# Fitting a minibinder to a bleomycin resistance protein

The binder covers the edge of a β-sheet and the adjoining loop on a bleomycin resistance protein from Alphaproteobacteria, a surface where tyrosines lie among charged side chains. All structures and outcomes described here are computed, and none has been tested in the laboratory.

Target sequence: MPAALVPELYVSELARSLAFYCDLAGFEIRYERRDEAFAYIGLGTAELMLEEPVGRTWLTAALDHPYGRGINLQISVPDAGRLYAVFCDAGATIVNALEEKSYTRRDDTVLVRQFVVADPDGYLLRFAQIISEHTS

Starting binder, 66 residues: GEWEPLEGFEFYPVVRHALREEGFDIDEAEISWRRIPDSPLVELRVRYRDRTVTLIVPARFVGIPQ

The predicted pose of the binder on its target:
């Protein structure tokens, strides 16, 4: 069964986006419809759809590059530091450098290691690793 | 290349969902596959009534060795 929420991102060039998500970020193609320039990808329980805006589209207005305005996606990963190094080595656009942040939640404190990178079309991805949790 | 029939196989849930989203009756559809050279992915051709769709899926999602 698919996840309860699966964002569909319009991309300018599917092959370039697949290199970013699969070769760098470690996503796996779950299925692809090449004749529709469409791919369904996953990283653990995180799932995304990527599609070039050709043929029938679900758009509220004309799509002007860069895309992804007003949204960012947080994705849990087991090792944010390793992934950050991969993106840096590849020359990806780092929007927020690797950091550690403490969050106070209702009944605990969480230490998170995270960074923000932009994909080829401007969609922001925050990759986050929970380092520790301390129940108060 | 040459299409081979894919019979008696349980699809991964995401593949079954994709076919149902296209309106295919999985139990009635004719399903064939062929290898993509030098790739862990395969082509899956699904025919149902007068419709045909091609999916590209990981070989392991349809029980085909890499």
């Amino acid at each position: 069964m698919p996840a309860a929420l699966v964002p569909e991102l319009y991309v300018s060039e599917l092959a370039r986006s697949l290199a970013f998500y699969c070769d760098l970020a470690g996503f796996e193609i779950r299925y692809e419809r090449r004749d529709e320039a469409f791919a369904y990808i996953g990283l653990g329980t995180a799932e995304l759809m990527l599609e070039e805006p050709v043929g029938r589209t679900w758009l509220t207005a004309a799509l002007d590059h860069p895309y992804g305005r007003g949204i960012n996606l947080q994705i849990s990963v087991p090792d944010a530091g390793r992934l950050y190094a991969v993106f840096c080595d590849a020359g990806a656009t780092i929007v927020n450098a690797l950091e550690e942040k403490s969050y106070t939640r209702r009944d605990d404190t969480v230490l998170v290691r995270q960074f923000v990178v932009a994909d080829p079309d401007g969609y922001l991805l925050r990759f986050a690793q929970i380092i520790s949790e301390h129940t108060s | 290349g040459e299409w081979e029939p894919l019979e008696g196989f349980e699809f991964y849930p995401v593949v079954r969902h994709a076919l149902r989203e296209e309106g295919f009756d999985i139990d009635e559809a004719e399903i064939s596959w062929r290898r993509i050279p030098d790739s862990p992915l395969v082509e899956l051709r699904v025919r149902y009534r007068d419709r045909t769709v091609t999916l590209i899926v990981p070989a392991r999602f349809v029980g085909i060795p890499q």

At the outset, the binder's third strand runs alongside target residues I29 to R34, with a backbone hydrogen bond from its I56 to target E32. Its first helix rests against target Y31 and Y40. Salt bridges link binder E22 to target R33 and binder R60 to target E28. Each candidate is made from, and compared with, the best design so far, called the current lead.

## 1. I56A

Trimming this third-strand isoleucine to alanine leaves predicted binding about the same. The backbone hydrogen bond to target E32 survives, while packing against target E32 and R34 disappears. Binder L55 also leaves target R33, and binder L41 settles against target I29, which may offset the losses. The starting design remains the current lead.

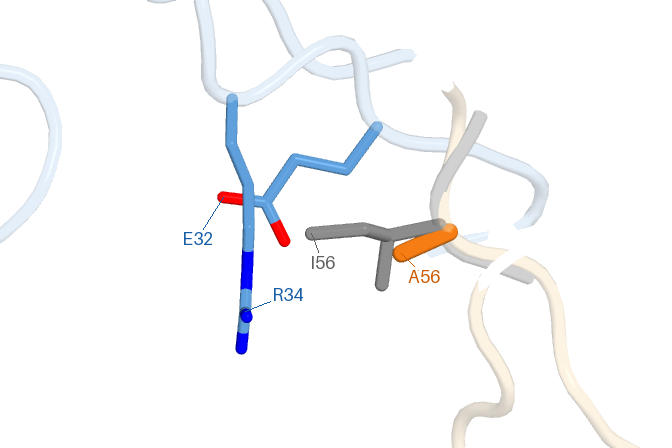
I56A beside target E32 and R34, with the old side chain in gray, the new one in orange and target residues in blue. Only one of the repeated predictions is pictured each time, with dashes for its possible hydrogen bonds; some don't hold up in repeat predictions, and the text doesn't count them.

## 2. L41R

L41R, in the second strand, is predicted to boost binding. The leucine only grazes target I29 and E32, whereas the long, positive arginine forms a salt bridge with E32.

Nearby, target R34 gains a salt bridge with binder E43 and a backbone hydrogen bond with binder T54, and binder E22 is no longer close to the like-charged target E36. These gains appear to outweigh some lost packing at binder I56 and P58 and the approach of the binder's own R34 to target R34. L41R is carried forward.

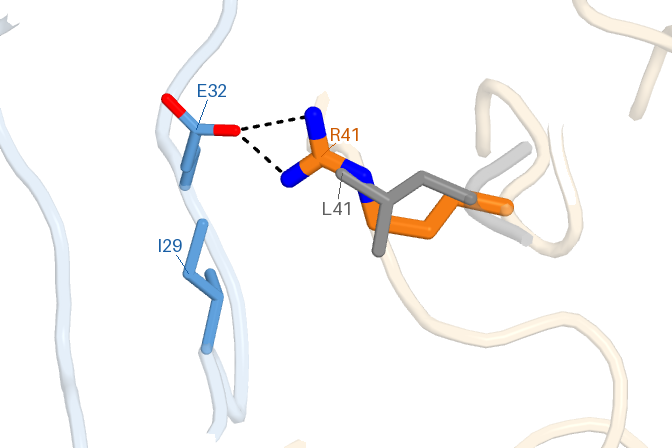
L41R with target I29 and E32.

## 3. I56A

With R41 now in the binder, I56A makes the modelled interaction much weaker. The isoleucine bonds through its backbone to target E32 and leans on target R34; with alanine, the binder cannot be placed reliably. Its packing may matter more now that other contacts gather around target R34. A substitution tolerated in one background can be costly in another, and I56 stays.

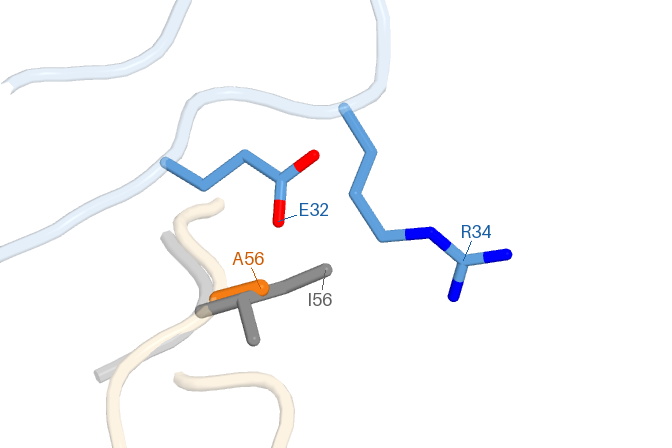
I56A with target E32 and R34.

## 4. V57W

V57W, in the third strand, is expected to reduce affinity sharply. Valine sits against target Y31, and the tryptophan variant yields no dependable bound arrangement. The large indole probably cannot fit a space suited to a compact, strand-favoring side chain. Valine is retained.

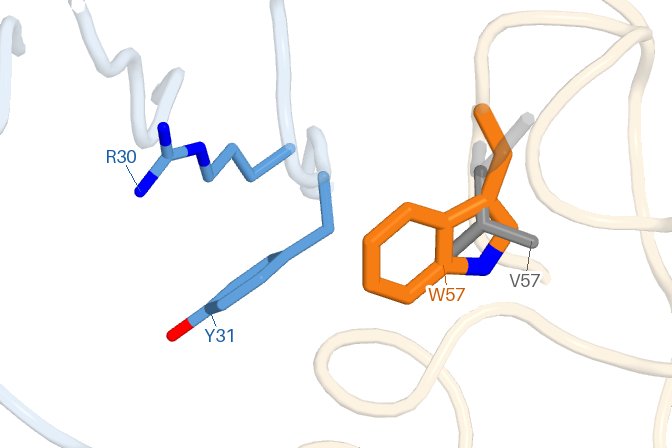
V57W with target R30 and Y31.

## 5. T54Y

T54Y, also in the third strand, is expected to enhance affinity. Both residues make a backbone hydrogen bond with target R34 and lie against it, so the contacts alone do not explain the gain. An aromatic ring may offer the arginine a broader surface, perhaps with cation–π attraction. The current lead becomes L41R+T54Y.

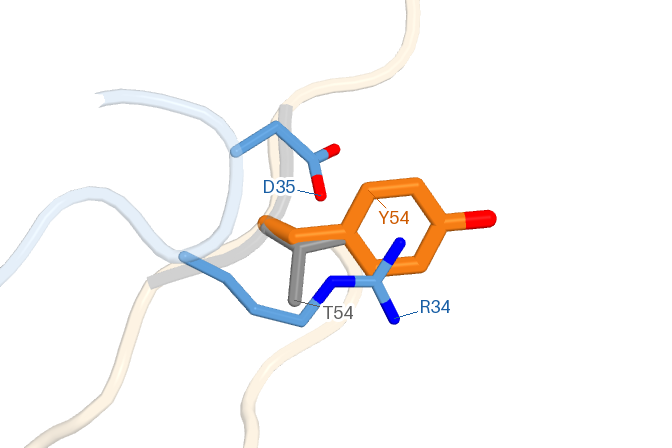
T54Y with target R34 and D35.

## 6. Y12F

Predicted binding is essentially unchanged by Y12F, which removes a hydroxyl from a binder loop. Neither ring keeps up a contact with the target, consistent with this position being outside the interface. The substitution is not kept.

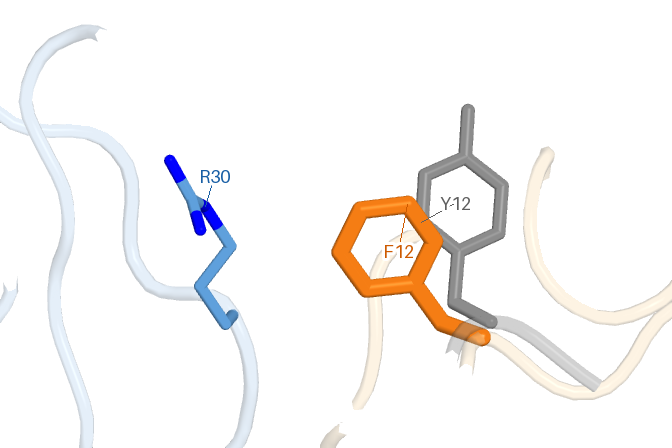
Y12F with target R30.

## 7. E43Y

E43Y, in the second strand, is predicted to diminish binding greatly. Glutamate lies along target R34 and pairs with its charge, while the tyrosine variant has no trustworthy placement on the target. Loss of the salt bridge is a plausible cause, possibly compounded by the ring's bulk. E43 stays.

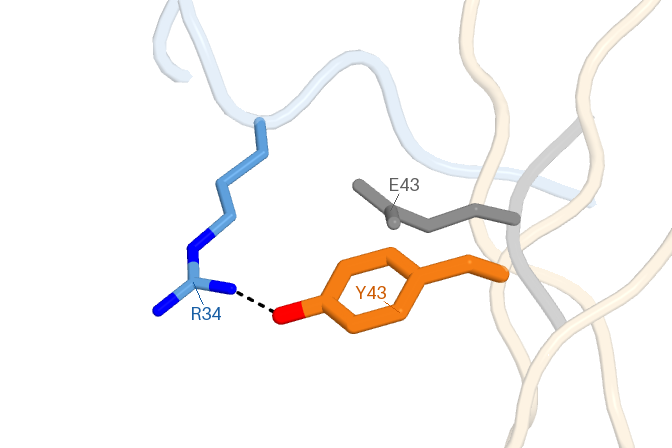
E43Y with target R34.

## 8. E22R

Reversing a charge on the helix with E22R is expected to hurt binding. The salt bridge to target R33 gives way to contact between positive side chains. The new arginine does pair with target E36, but this apparently fails to repay the cost, and the current lead is unchanged.

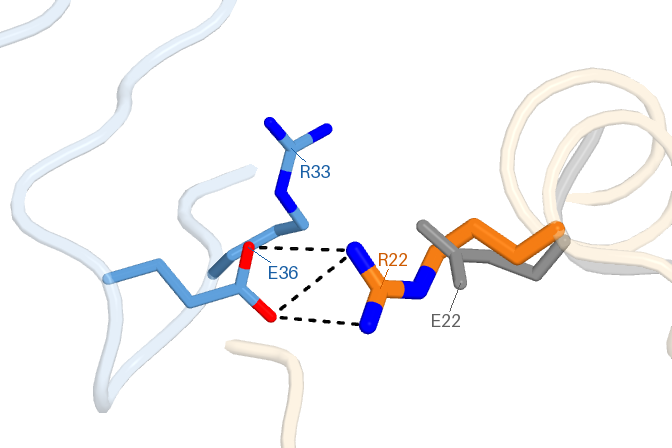
E22R with target R33 and E36.

## 9. Y54L

Predicted binding is much weaker with Y54L. Leucine keeps both the backbone hydrogen bond and the packing with target R34, so no missing contact accounts for the drop. A branched aliphatic group may simply be a poorer partner for arginine than a flat ring is. Tyrosine stays.

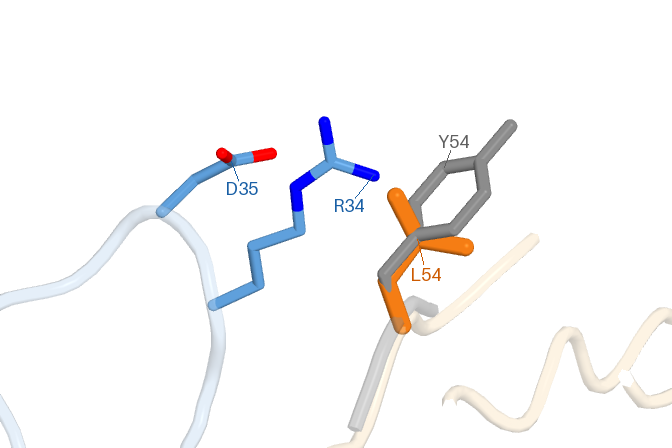
Y54L with target R34 and D35.

## 10. Y54R

Y54R is expected to reduce affinity substantially. Position 54 loses its hold on target R34 and only brushes target E32, R33 and D35. Binder E43 also loses its salt bridge, and binder R41 replaces binder R34 as the like charge near target R34. Extra positive charge likely unsettles this arginine-rich corner, and the candidate is dropped.

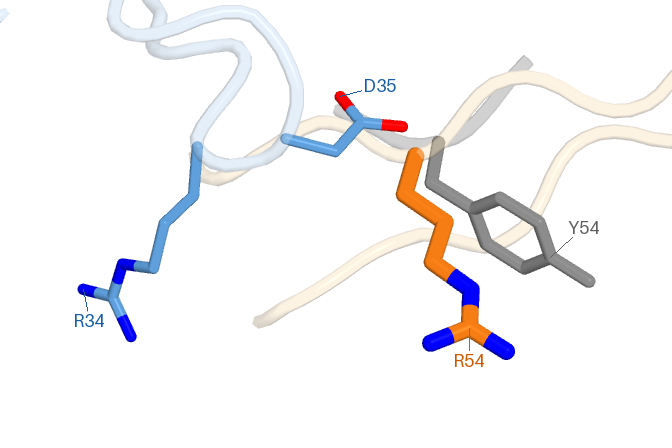
Y54R with target R34 and D35.

## 11. E43D

The modelled interaction gets far weaker with E43D, although the charge is preserved. Aspartate still forms a salt bridge with target R34 but, being one methylene shorter, no longer packs along it. Together with E43Y, this suggests that the position needs both negative charge and reach. Glutamate is retained.

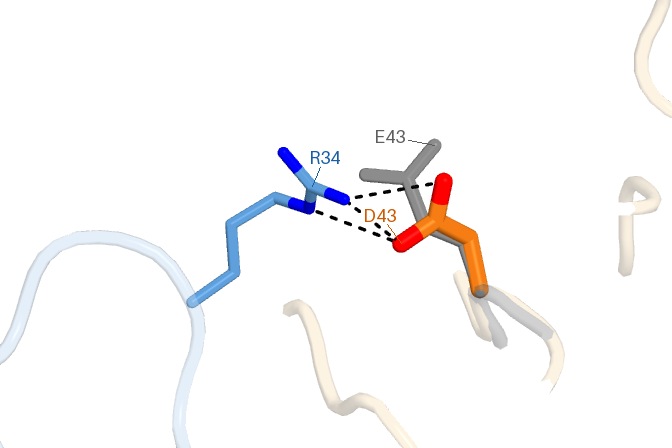
E43D with target R34.

## 12. Y54Q

Y54Q is predicted to diminish binding severely. With glutamine replacing the ring that lies against target R34, the complex is too uncertain for its contacts to be read. Tyrosine stays, having outperformed threonine, leucine, arginine and glutamine, a pattern that points to a preference for an aromatic face.

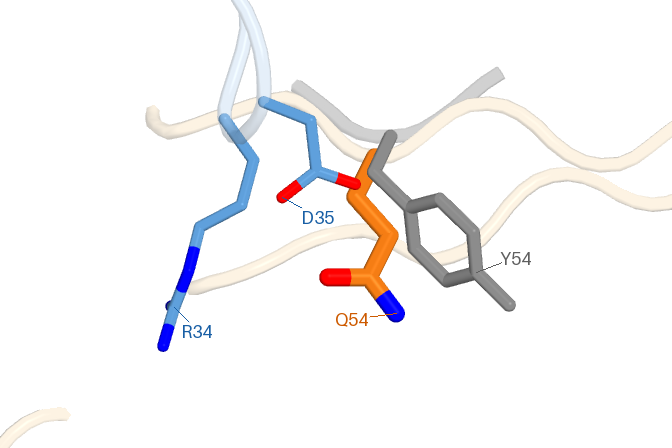
Y54Q with target R34 and D35.

## 13. L55Y

L55Y, in the third strand, makes predicted binding much stronger. Tyrosine touches target Y31 and R33, just as leucine does, and the contact changes appear on the helix. Binder H17 leaves target P2, packs against target Y31 and Y40, and hydrogen-bonds to Y31, while binder V14 gives up those tyrosines.

The larger ring may both cover its neighbors better and encourage the helix to sit differently. The current lead becomes L41R+T54Y+L55Y.

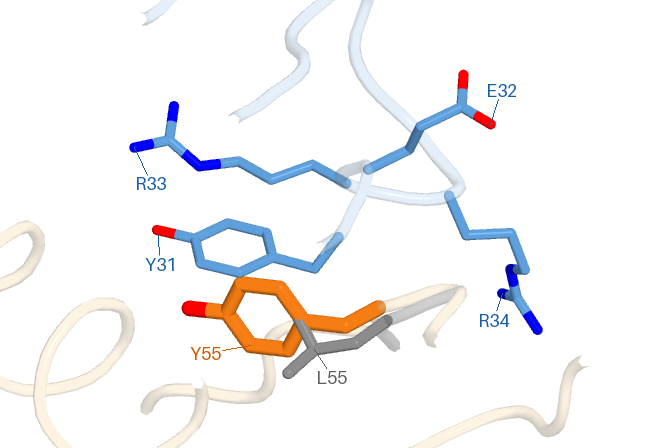
L55Y with target Y31, E32, R33 and R34.

## 14. E22D

E22D is expected to hurt binding badly. In the current lead, E22 forms salt bridges with target R33 and R56, but the shorter aspartate reaches only R33. The helix contacts also revert: binder H17 returns to target P2, and binder V14 takes its place on target Y31 and Y40. Glutamate's length may help hold the helix in position, and E22 stays.

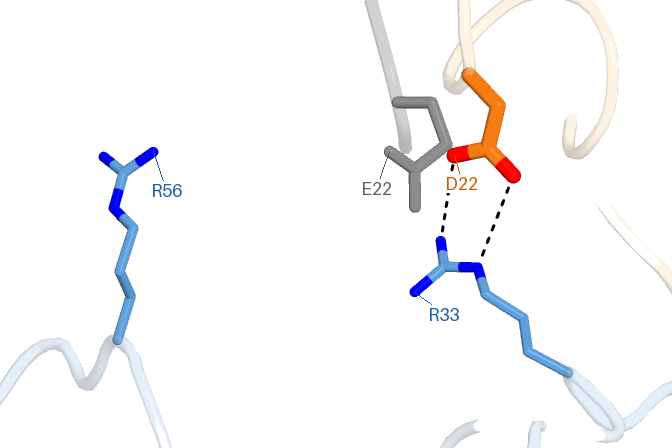
E22D with target R33 and R56.

## 15. R41K

R41K makes little difference to predicted affinity. Lysine keeps the salt bridge with target E32, suggesting that a positive charge on a long side chain is what counts here. The current lead keeps its arginine.

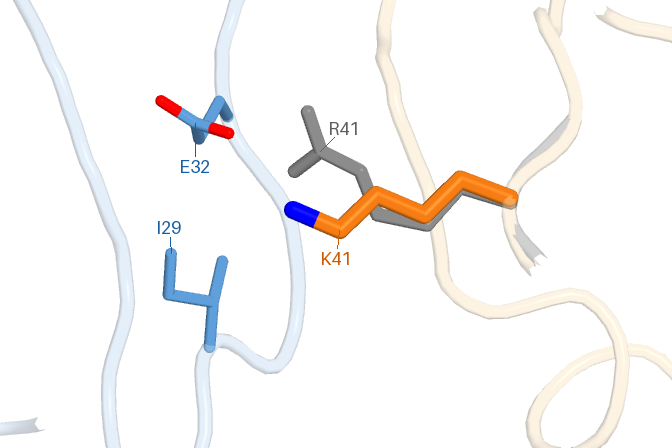
R41K with target I29 and E32.

## 16. A18V

The modelled interaction gets weaker with A18V, on the helix. Valine still meets target Y31, which binder V14 now touches too, but binder H17 and E21 lose contact with target M49. Even the separation of binder E21 from the like-charged target E8 does not compensate. Extra bulk may nudge the helix, and valine also suits helices less well than alanine, which is kept.

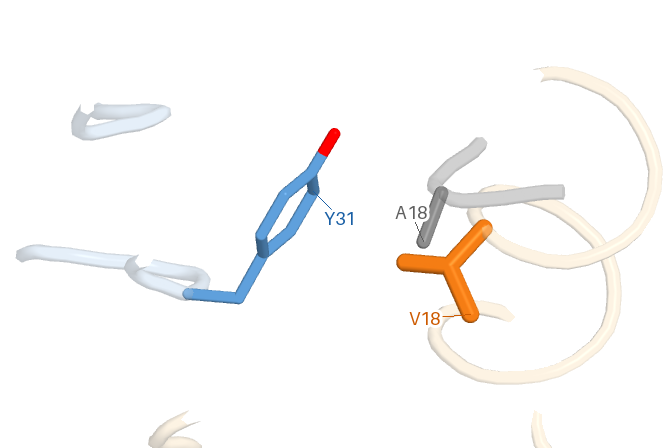
A18V with target Y31.

## 17. A18M

A18M is expected to reduce affinity. Methionine maintains contact with target Y31, but binder H17 loses target Y31 and M49 and moves its hydrogen bond to target Y40. Binder R20 and E21 pick up target P2 and Y40, respectively. Since methionine is comfortable in helices, crowding is the likelier explanation for both results at position 18. Alanine stays.

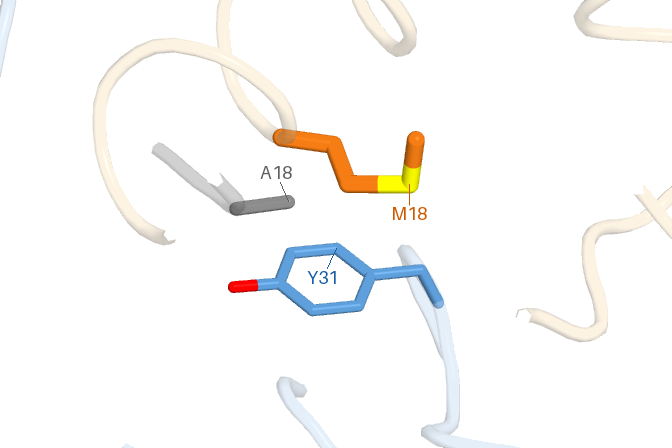
A18M with target Y31.

## 18. E22F

Predicted binding is far weaker with E22F. Phenylalanine rests on target R33 but cannot replace the salt bridges to target R33 and R56. Binder E21 pairs with R33 instead, binder R20 meets target P2, and binder H17 and E21 both leave target M49. An aromatic ring beside an arginine appears a poor trade when it displaces a well-placed acid, and the candidate is set aside.

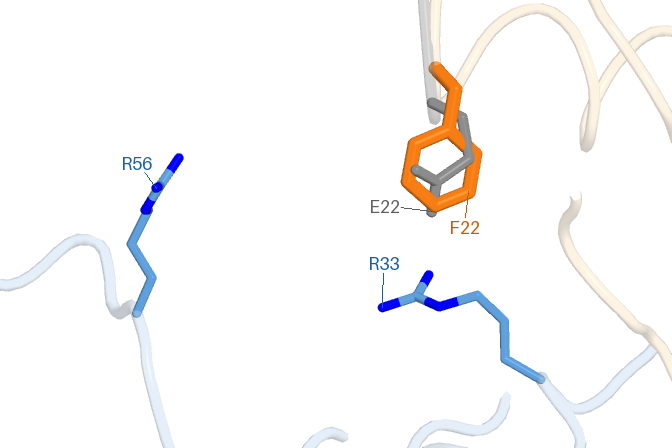
E22F with target R33 and R56.

## What this target wants from a binder

The best design overall is candidate 13, L41R+T54Y+L55Y. Its predicted binding is much stronger than that of the starting binder, and its interface is modelled with confidence.

Final sequence: GEWEPLEGFEFYPVVRHALREEGFDIDEAEISWRRIPDSPRVELRVRYRDRTVYYIVPARFVGIPQ

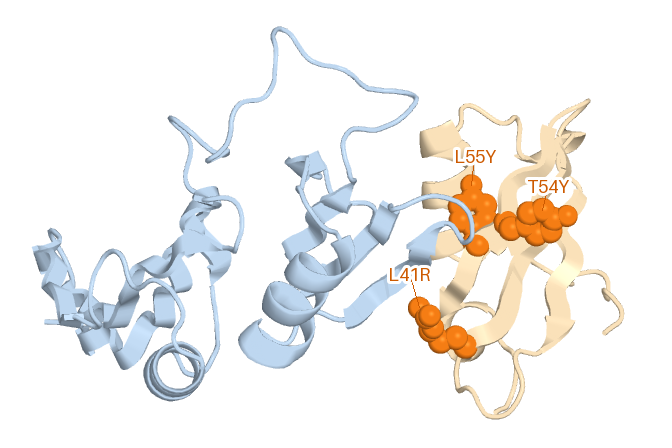
The whole final complex, with the target in pale blue, the binder in pale orange and side chains that differ from the start as orange spheres.

The predictions favor a binder strand that pairs with the target's edge, through backbone hydrogen bonds from positions 54 and 56 to target R34 and E32. Along that strand, they favor tyrosine at 54 against target R34, tyrosine at 55 against target Y31 and R33, isoleucine at 56 and a compact valine at 57. On the helix, a small alanine at 18 appears to leave room for binder H17 to engage target Y31, Y40 and M49.

Around this core, the preferred side chains combine complementary charge with reach: arginine or lysine at 41 for target E32, glutamate at 43 for target R34, and glutamate at 22 for target R33 and R56. Binder R60 and F61 also contact the target around E28, though neither is varied here.

The predictions argue against shortening those glutamates or giving up their negative charge, adding bulk at 18 or 57, replacing the ring at 54 with a nonaromatic side chain, and trimming 56 to alanine once arginine occupies 41.